The target, a bacterial winged helix-turn-helix transcriptional regulator: MRSTVLMVDEDRLSETFSALANATRRAILVRLAQGAANVNDLAAPFDLTLPAISKHIKVLERAGLVIRGQRAPVPACALDARRLEEVSTWAEQYRPVWEGRFDRMSDYVQQLQARSNEERKP

The starting binder, a nanobody (VHH): QVQLVESGGGLVQAGGSLRLSCAASGSISSALFMGWYRQAPGKQREVVATSYLNGETSYADSVKGRFTISRDNDKNTVDLQMNNLKPEDTADYYCRALRLGSGGRLELYWGQGTQVTVSS

Predicted structure:
């Protein structure tokens, strides 16, 4: 059980996952990985109105996945990979747990089979 | 298909310096970050330093002021300059990169590692 899911860091992780749980927002991130773009530049390729693309950008910005560029009148949006690194690091901490749980279960099954085989054979 | 290849590890006396280099053998021009991780015997892998696409860097507290990460987008490399090395820096050092693939898939790459041993 992960008791830390209820902490402030867990709220940040949940915001990141919520932002990533949308195909359009993931596609926006793919585009921003190629370079910064303003909202006008982003709207046309996705066949979205400016209000629709701006709503997605706000979600991404609140989640820390997008940061604003430097200048008016329409600041460029740029991808910020720090939250994606946090997601990948969070997932990696569970790799040893999953591997360990599978190893222990496999070991237990092998021990049961070995005991059964020893009793039957000799 | 991307491979990360580390180099520059070795044996060094405490207080010495080493420079690690990580080169990608495939296209990783859109990597969102490249970084260095390390794993000491019997311990979990930990983040050492990260270089982000936007030019920002991040360091573990234990290496701040001693290690410097640098990224060369033209050469598709990331280096780690390690100064004032301590025995507790002894570990296998791994390069890692993240890029976004089609549909926003997270594509994580790891190198094979390079050993750093710091003798007291």
């Amino acid at each position: 059980m992960r008791s830390t899911v209820l902490m402030v860091d867990e709220d940040r992780l949940s915001e990141t996952f919520s932002a990533l749980a949308n195909a359009t927002r993931r596609a926006i991130l793919v585009r921003l990985a190629q370079g910064a773009a303003n909202v006008n530049d982003l709207a046309a390729p996705f066949d979205l109105t400016l209000p629709a693309i701006s709503k997605h950008i706000k979600v991404l910005e609140r989640a820390g996945l997008v940061i604003r560029g430097q200048r008016a009148p329409v600041p460029a949006c740029a991808l910020d990979a720090r939250r994606l690194e946090e997601v990948s690091t969070w997932a990696e901490q569970y790799r040893p747990v999953w591997e360990g749980r599978f190893d222990r279960m496999s070991d237990y099954v092998q021990q049961l089979q070995a005991r059964s085989n020893e009793e039957r054979k000799p | 298909q991307v491979q990360l290849v580390e180099s520059g590890g070795g044996l060094v006396q405490a207080g010495g310096s080493l420079r690690l280099s990580c080169a990608a053998s495939g296209s990783i021009s859109s990597a969102l970050f490249m970084g260095w991780y390390r794993q000491a015997p019997g311990k979990q892998r930990e983040v050492v330093a990260t270089s982000y696409l936007n030019g920002e860097t991040s360091y573990a507290d234990s290496v701040k002021g001693r290690f410097t990460i640098s990224r060369d987008n033209d050469k598709n490399t990331v280096d780690l300059q390690m100064n004032n090395l301590k025995p507790e820096d002894t570990a296998d050092y791994y390069c890692r990169a993240l890029r976004l693939g089609s549909g926003g898939r997270l594509e994580l790459y790891w190198g094979q590692g390079t050993q750093v041993t710091v003798s007291s």

The site is mostly helical. The target's Leu29, Val30, Ala33, Ala81 and Leu84, with Leu79 from a strand, form a hydrophobic patch that meets leucines from the binder's CDR1 and CDR3. Beside it, the target's Arg82, Glu85 and Ser88 offer polar partners to CDR2 and CDR3. Numbering runs sequentially along each chain, with no antibody scheme. Every structure here, and every gain, loss or tie, is a computational estimate rather than a measurement.

## Variant 1

As a result of L32W+L100Y, much of the predicted affinity is lost. In the starting design, binder Leu32 rests against target Ala33, Leu79 and Ala81, and binder Leu100 against target Leu29 and Val30. The variant cannot be placed reliably, perhaps because one or both rings crowd the patch.

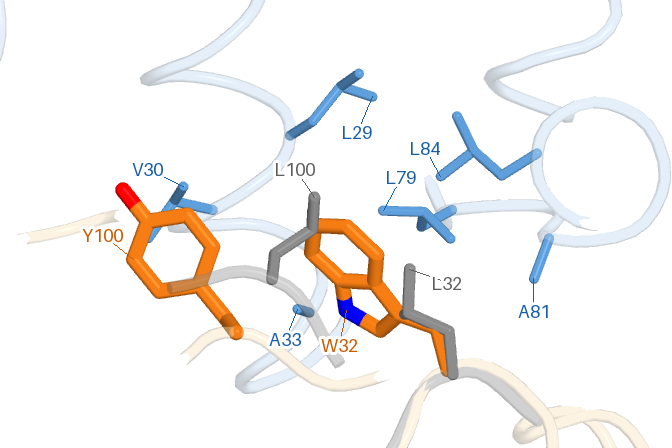
L32W+L100Y overlaid on the earlier pose near target Leu29, Val30, Ala33 and Leu79, with old side chains gray, new ones orange and target residues blue. In every panel, a dashed line is a polar contact in that particular model; a bond that most other predictions lack is treated as absent in the text.

## Variant 2

With L32F+L53R in place, the binder is predicted to fall far short of the current lead, still the starting design. No dependable pose emerges. A ring again replaces binder Leu32, while a charge replaces binder Leu53, which grazes target Ala33. Either could disturb this nonpolar surface.

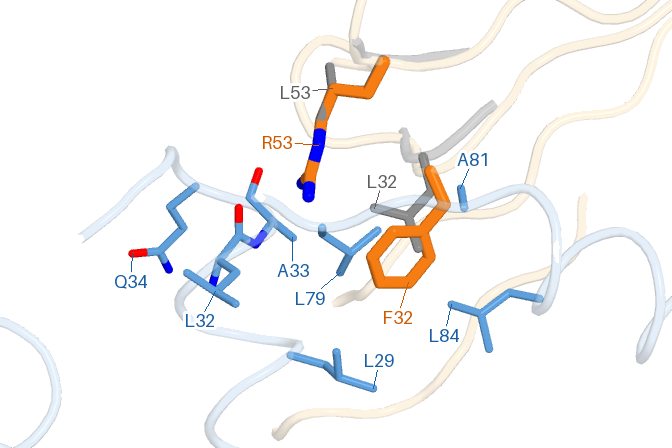
L32F+L53R overlaid on the earlier pose near target Ala33, Leu79 and Ala81.

## Variant 3

The L53K+L98F variant is expected to keep about the affinity of the current lead, and is not adopted. Binder Lys53 only brushes target Ala33, as leucine does. Binder Phe98 keeps the leucine's contact with target Leu84 and reaches Ser88, without evident benefit.

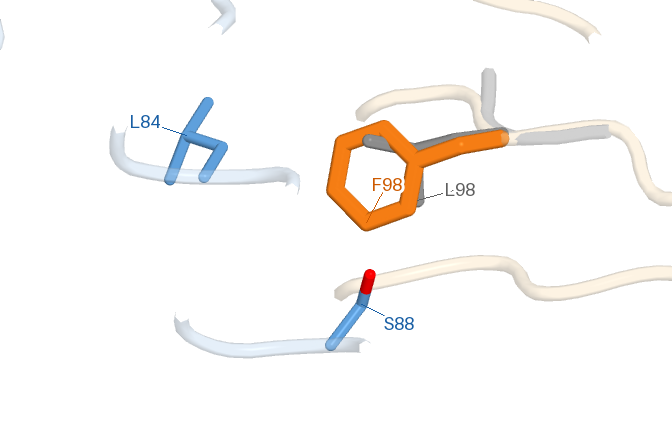
L98F beside target Leu84 and Ser88, with the old binder overlaid on the new pose.

## Variant 4

For E56S+L108M, modelled binding improves, and this variant becomes the current lead. Binder position 56 trades a salt bridge with target Arg82 for a hydrogen bond, while Met108 lies against target Ser88 as leucine does. Exposed salt bridges can be worth little once the cost of shedding water is paid, and flexible methionine may fit more easily, but the contacts don't single out either explanation.

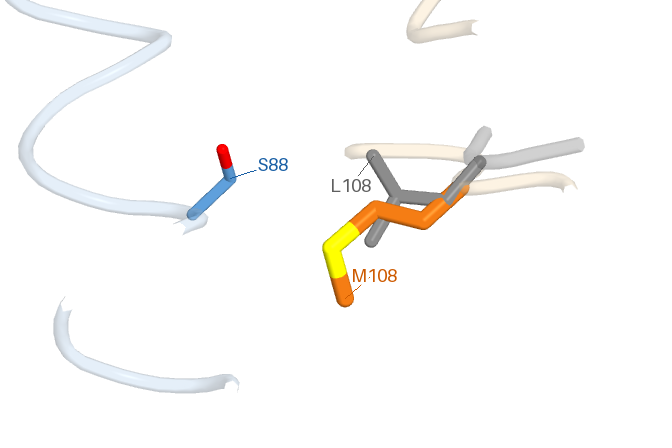
L108M beside target Ser88.

## Variant 5

In silico, S56A+L100I should lower affinity. Binder Ala56 has no hydroxyl to bond with target Arg82, and Ile100 shifts from target Leu29 and Val30 to Val30 and Ala33. Binder Gly103 also loses its backbone hydrogen bond to target Arg26, and binder Trp110 its contact with target Arg95. These losses may add up.

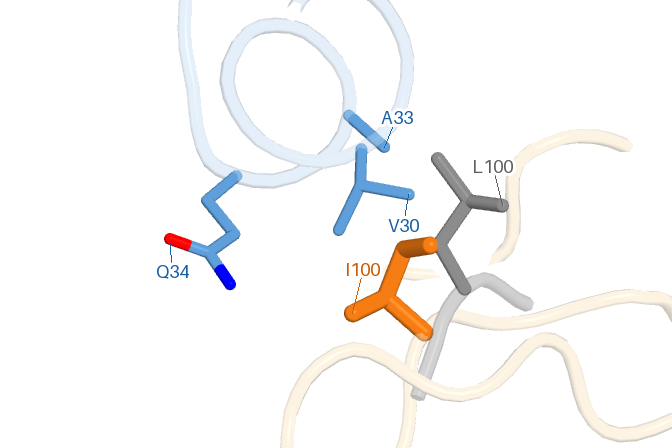
L100I near target Val30 and Ala33, with the old binder overlaid on the new pose.

## Variant 6

R96Q+G103S brings a large predicted loss of affinity. In the current lead, binder Arg96 packs against target Ser88 and hydrogen-bonds to both its side chain and backbone, while binder Gly103 bonds to target Arg26. The variant has no trustworthy pose. Glutamine may be too short to replace arginine, or serine may restrict the loop.

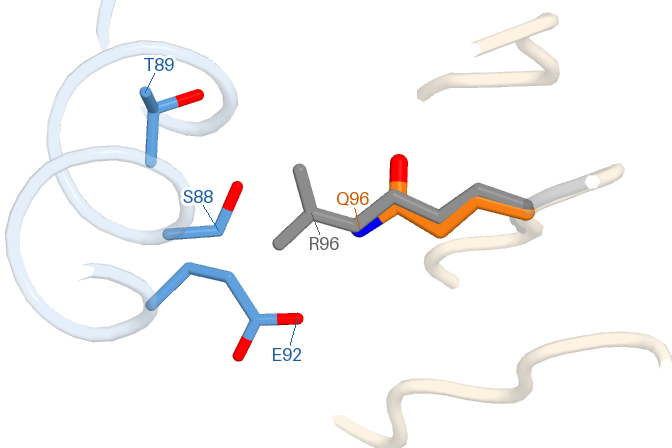
R96Q overlaid on the earlier pose near target Ser88, Thr89 and Glu92.

## Variant 7

With S58G+L100M in place, the modelled binder appears to match the current lead, which stays. Binder position 58 hardly touches target Arg82 either way. Binder Met100 keeps target Leu29 and Val30 and adds Ala33, though the contacts with target Arg26 and Arg95 disappear again. Those two seem dispensable here.

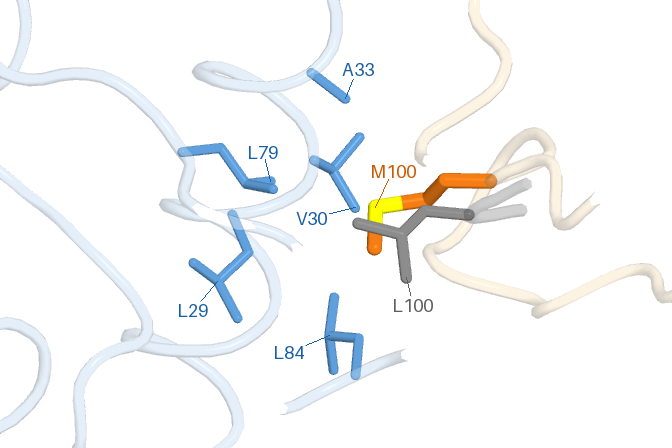
L100M among target Leu29, Val30 and Ala33.

## Variant 8

The F33S+S56G variant should roughly keep the current lead's affinity, and is set aside. Binder Ser33 still packs against target Glu85, like phenylalanine, and adds a hydrogen bond, while Gly56 gives up the bond to target Arg82. Binder Thr50 and Tyr52 lose their bonds to Glu85, but binder Arg96 gains a salt bridge to it and Leu98 packs closer. The carboxylate apparently swaps one adequate set of partners for another.

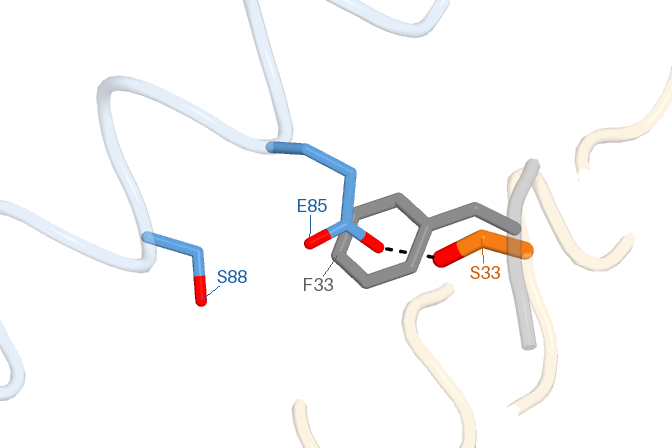
F33S beside target Glu85 and Ser88.

## Variant 9

For F33N+R96L, computed binding deteriorates sharply, and no reliable pose is found. The substitutions remove binder Phe33's ring from target Glu85 and binder Arg96's hydrogen bonds from target Ser88, which a leucine side chain cannot replace. Since serine is tolerated at 33 in variant 8, position 96 is the likelier cause.

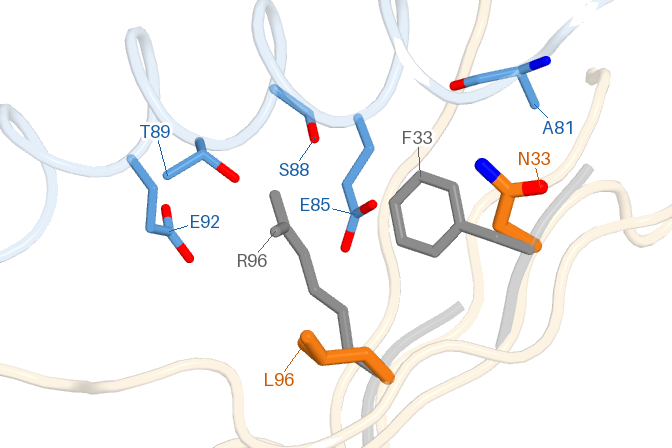
F33N+R96L overlaid on the earlier pose near target Glu85, Ser88 and Thr89.

## Variant 10

In silico, S56D+R96Y+L98R+G104N should lower affinity greatly. In the current lead, binder Ser56 bonds to target Arg82, binder Leu98 skims target Leu84 and Ser88, and binder Gly104 skims target Arg26 and Val30. The variant yields no convincing pose. Blame cannot be divided, but binder Arg96 and its bonds to Ser88 are once more missing.

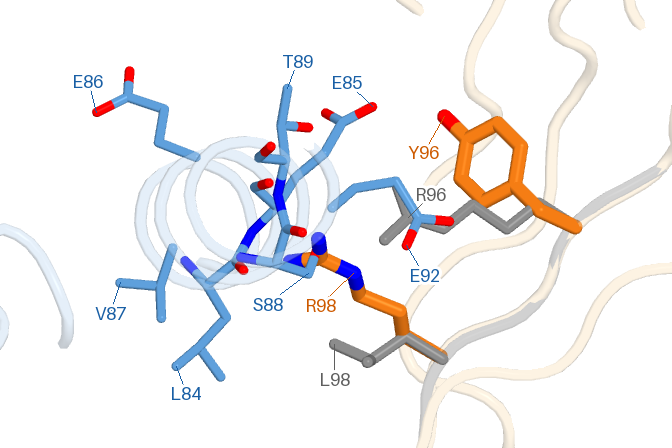
R96Y+L98R overlaid on the earlier pose near target Leu84, Glu85 and Ser88.

## Variant 11

As a result of S56E+R99W+E107G+M108L, predicted affinity drops. Binder Glu56 restores the salt bridge with target Arg82, Leu108 still meets target Ser88, and binder positions 99 and 107 make no lasting contact before or after. The drop is consistent with undoing variant 4, though the other substitutions may contribute.

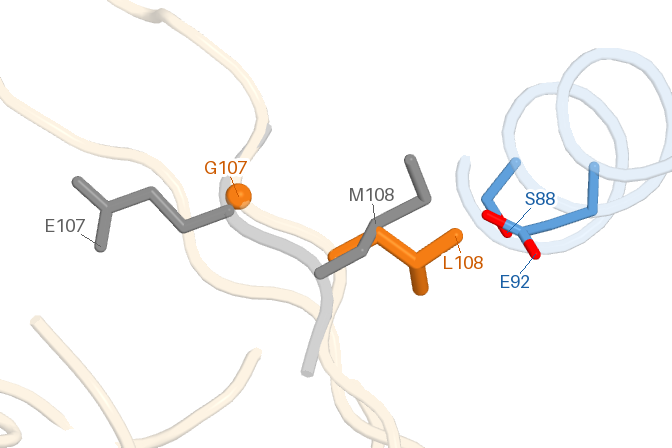
M108L+E107G near target Ser88 and Glu92.

## Variant 12

With S56D+R99Y in place, the binder is predicted to equal the current lead, which is retained. Binder Asp56 turns the hydrogen bond with target Arg82 into a salt bridge, and binder position 99 stays off the target. Again, pairing charges here brings no apparent advantage.

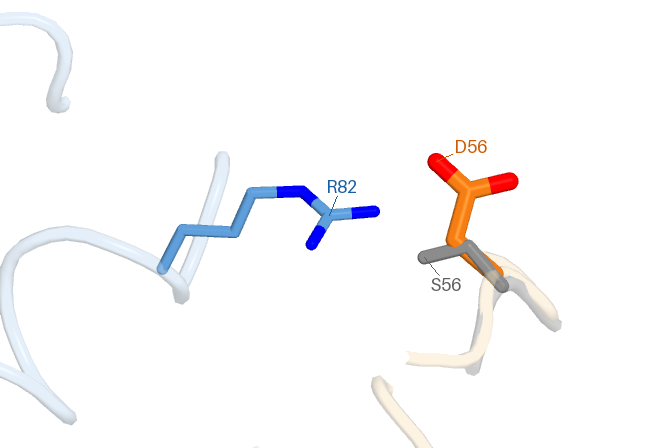
S56D beside target Arg82.

## Variant 13

The L53I+L100I+L106F+E107S variant is expected to gain affinity, and becomes the current lead. Binder Leu106 only grazes target Leu84 and Val87, whereas Phe106 packs against target Leu20 and Leu84, plausibly burying more hydrophobic surface. Binder Ile53 keeps target Ala33, and Ser107, like the glutamate, has no steady partner. Binder Ile100 keeps target Val30 but loses Leu29, and the contacts with target Arg26 and Arg95 lapse. The ring is the most visible gain, though its effect is not isolated.

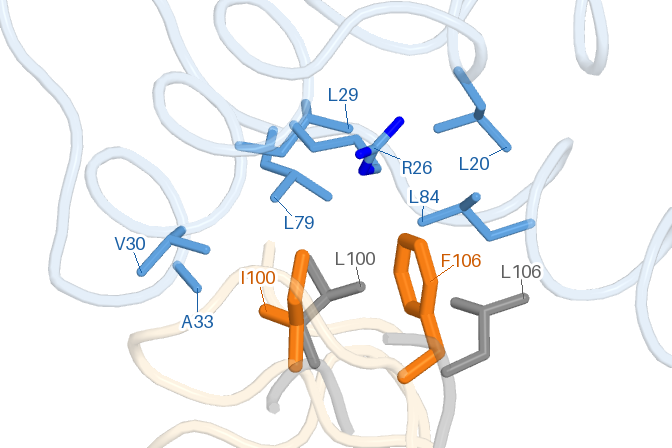
L100I+L106F among target Leu20, Leu29, Val30 and Leu84.

## Variant 14

For F33Y+I53S, modelled binding falls steeply. Binder Tyr33 stays against target Glu85 and adds a hydrogen bond to target Ser88, but binder Ser53 loses the isoleucine's contact with target Ala33. Lost hydrophobic cover may outweigh the new bond, or the tyrosine hydroxyl may crowd its polar neighbours.

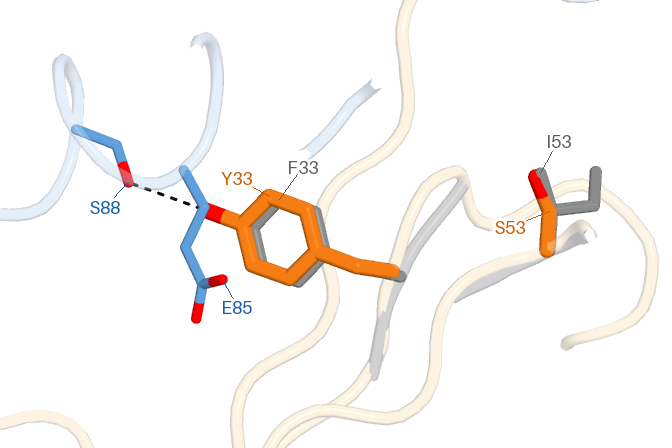
F33Y+I53S with target Glu85 and Ser88, the old binder overlaid on the new pose.

## Variant 15

In silico, T50K+N54L should cut affinity severely, and the pose becomes uncertain. In the current lead, binder Thr50 packs against and hydrogen-bonds to target Glu85, while binder Asn54 lightly touches target Ile67, Leu79 and Asp80. Lysine complements Glu85 in charge but may be too long, and leucine may suit the CDR2 turn poorly.

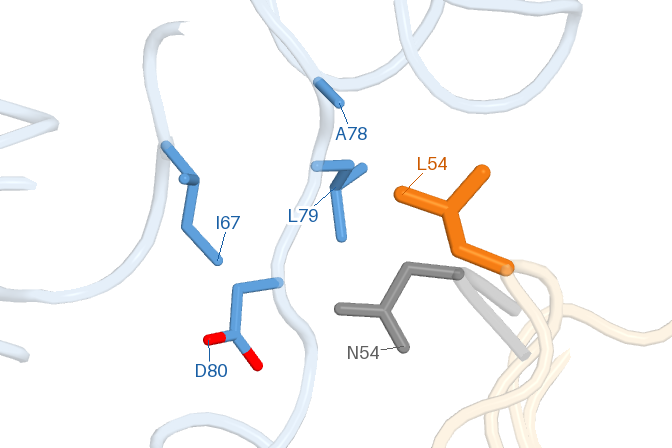
N54L overlaid on the earlier pose near target Ile67, Leu79 and Asp80.

## Variant 16

As a result of R99W+R105G, predicted affinity rises, making this the current lead. Neither binder position contacts the target steadily before or after, although binder Ile100 now reaches target Leu29. The effect is presumably indirect, perhaps through CDR3 shape or reduced positive charge. Trp99 also appears in the poorer variant 11, so it is no guarantee of a gain.

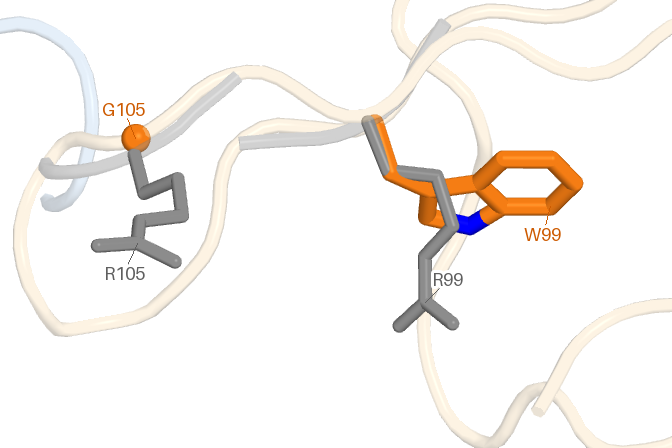
R99W+R105G, with no target residue close enough to be drawn.

## Variant 17

With S56Q+F106L in place, the binder is predicted to underperform the current lead. Binder Gln56 still bonds to target Arg82, but binder Thr57 loses its backbone bond there. Binder Leu106 barely reaches target Leu20 and Leu84, where phenylalanine packs well. A new contact between binder Met108 and target Glu92 does not appear to compensate. This supports a role for the ring, without separating it from position 56.

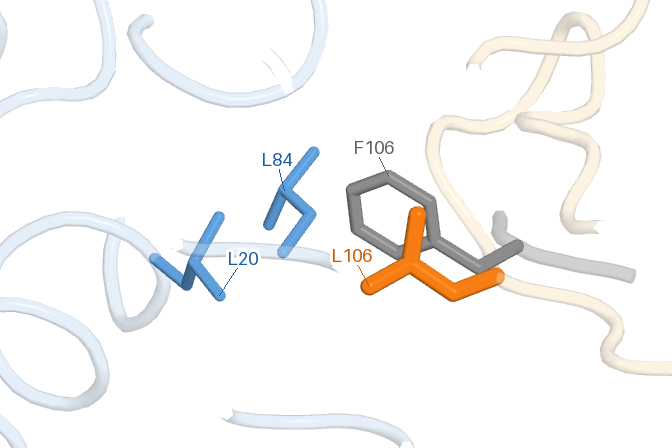
F106L beside target Leu20 and Leu84.

## The resulting design

Variant 16 is the best overall. It carries L53I+E56S+R99W+L100I+R105G+L106F+E107S+L108M, has a confidently modelled interface, and is predicted to bind far better than the starting design.

Its sequence: QVQLVESGGGLVQAGGSLRLSCAASGSISSALFMGWYRQAPGKQREVVATSYINGSTSYADSVKGRFTISRDNDKNTVDLQMNNLKPEDTADYYCRALWIGSGGGFSMYWGQGTQVTVSS

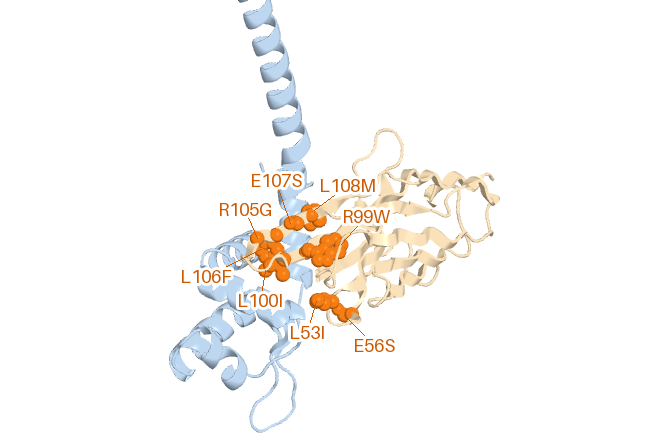
The whole final complex, with the target pale blue, the binder pale orange and side chains that differ from the start as orange spheres.

## What the target wants

On the hydrophobic patch, the predictions favor aliphatic side chains at binder positions 32, 53 and 100, covering target Leu29, Val30, Ala33 and Leu79. They favor phenylalanine at 106 against target Leu20 and Leu84, with leucine sufficient at 98.

On the polar side, they favor keeping binder Arg96, which bonds to target Ser88 and, finally, Thr89. Target Glu85 is served by hydroxyls from binder Tyr37, Thr50 and Tyr52, with Phe33 alongside. A small serine at binder position 56 suffices for target Arg82. Nearby, the favored design has Met108, and its Trp110 meets target Glu92.

The predictions disfavor variants that replace binder Arg96, put rings at 32, or carry Lys50 with Leu54 or Tyr33 with Ser53. Each warning rests on combined substitutions. An extra hydrogen bond or salt bridge does not reliably improve modelled binding, whereas fuller hydrophobic packing around an intact polar core accompanies the best designs.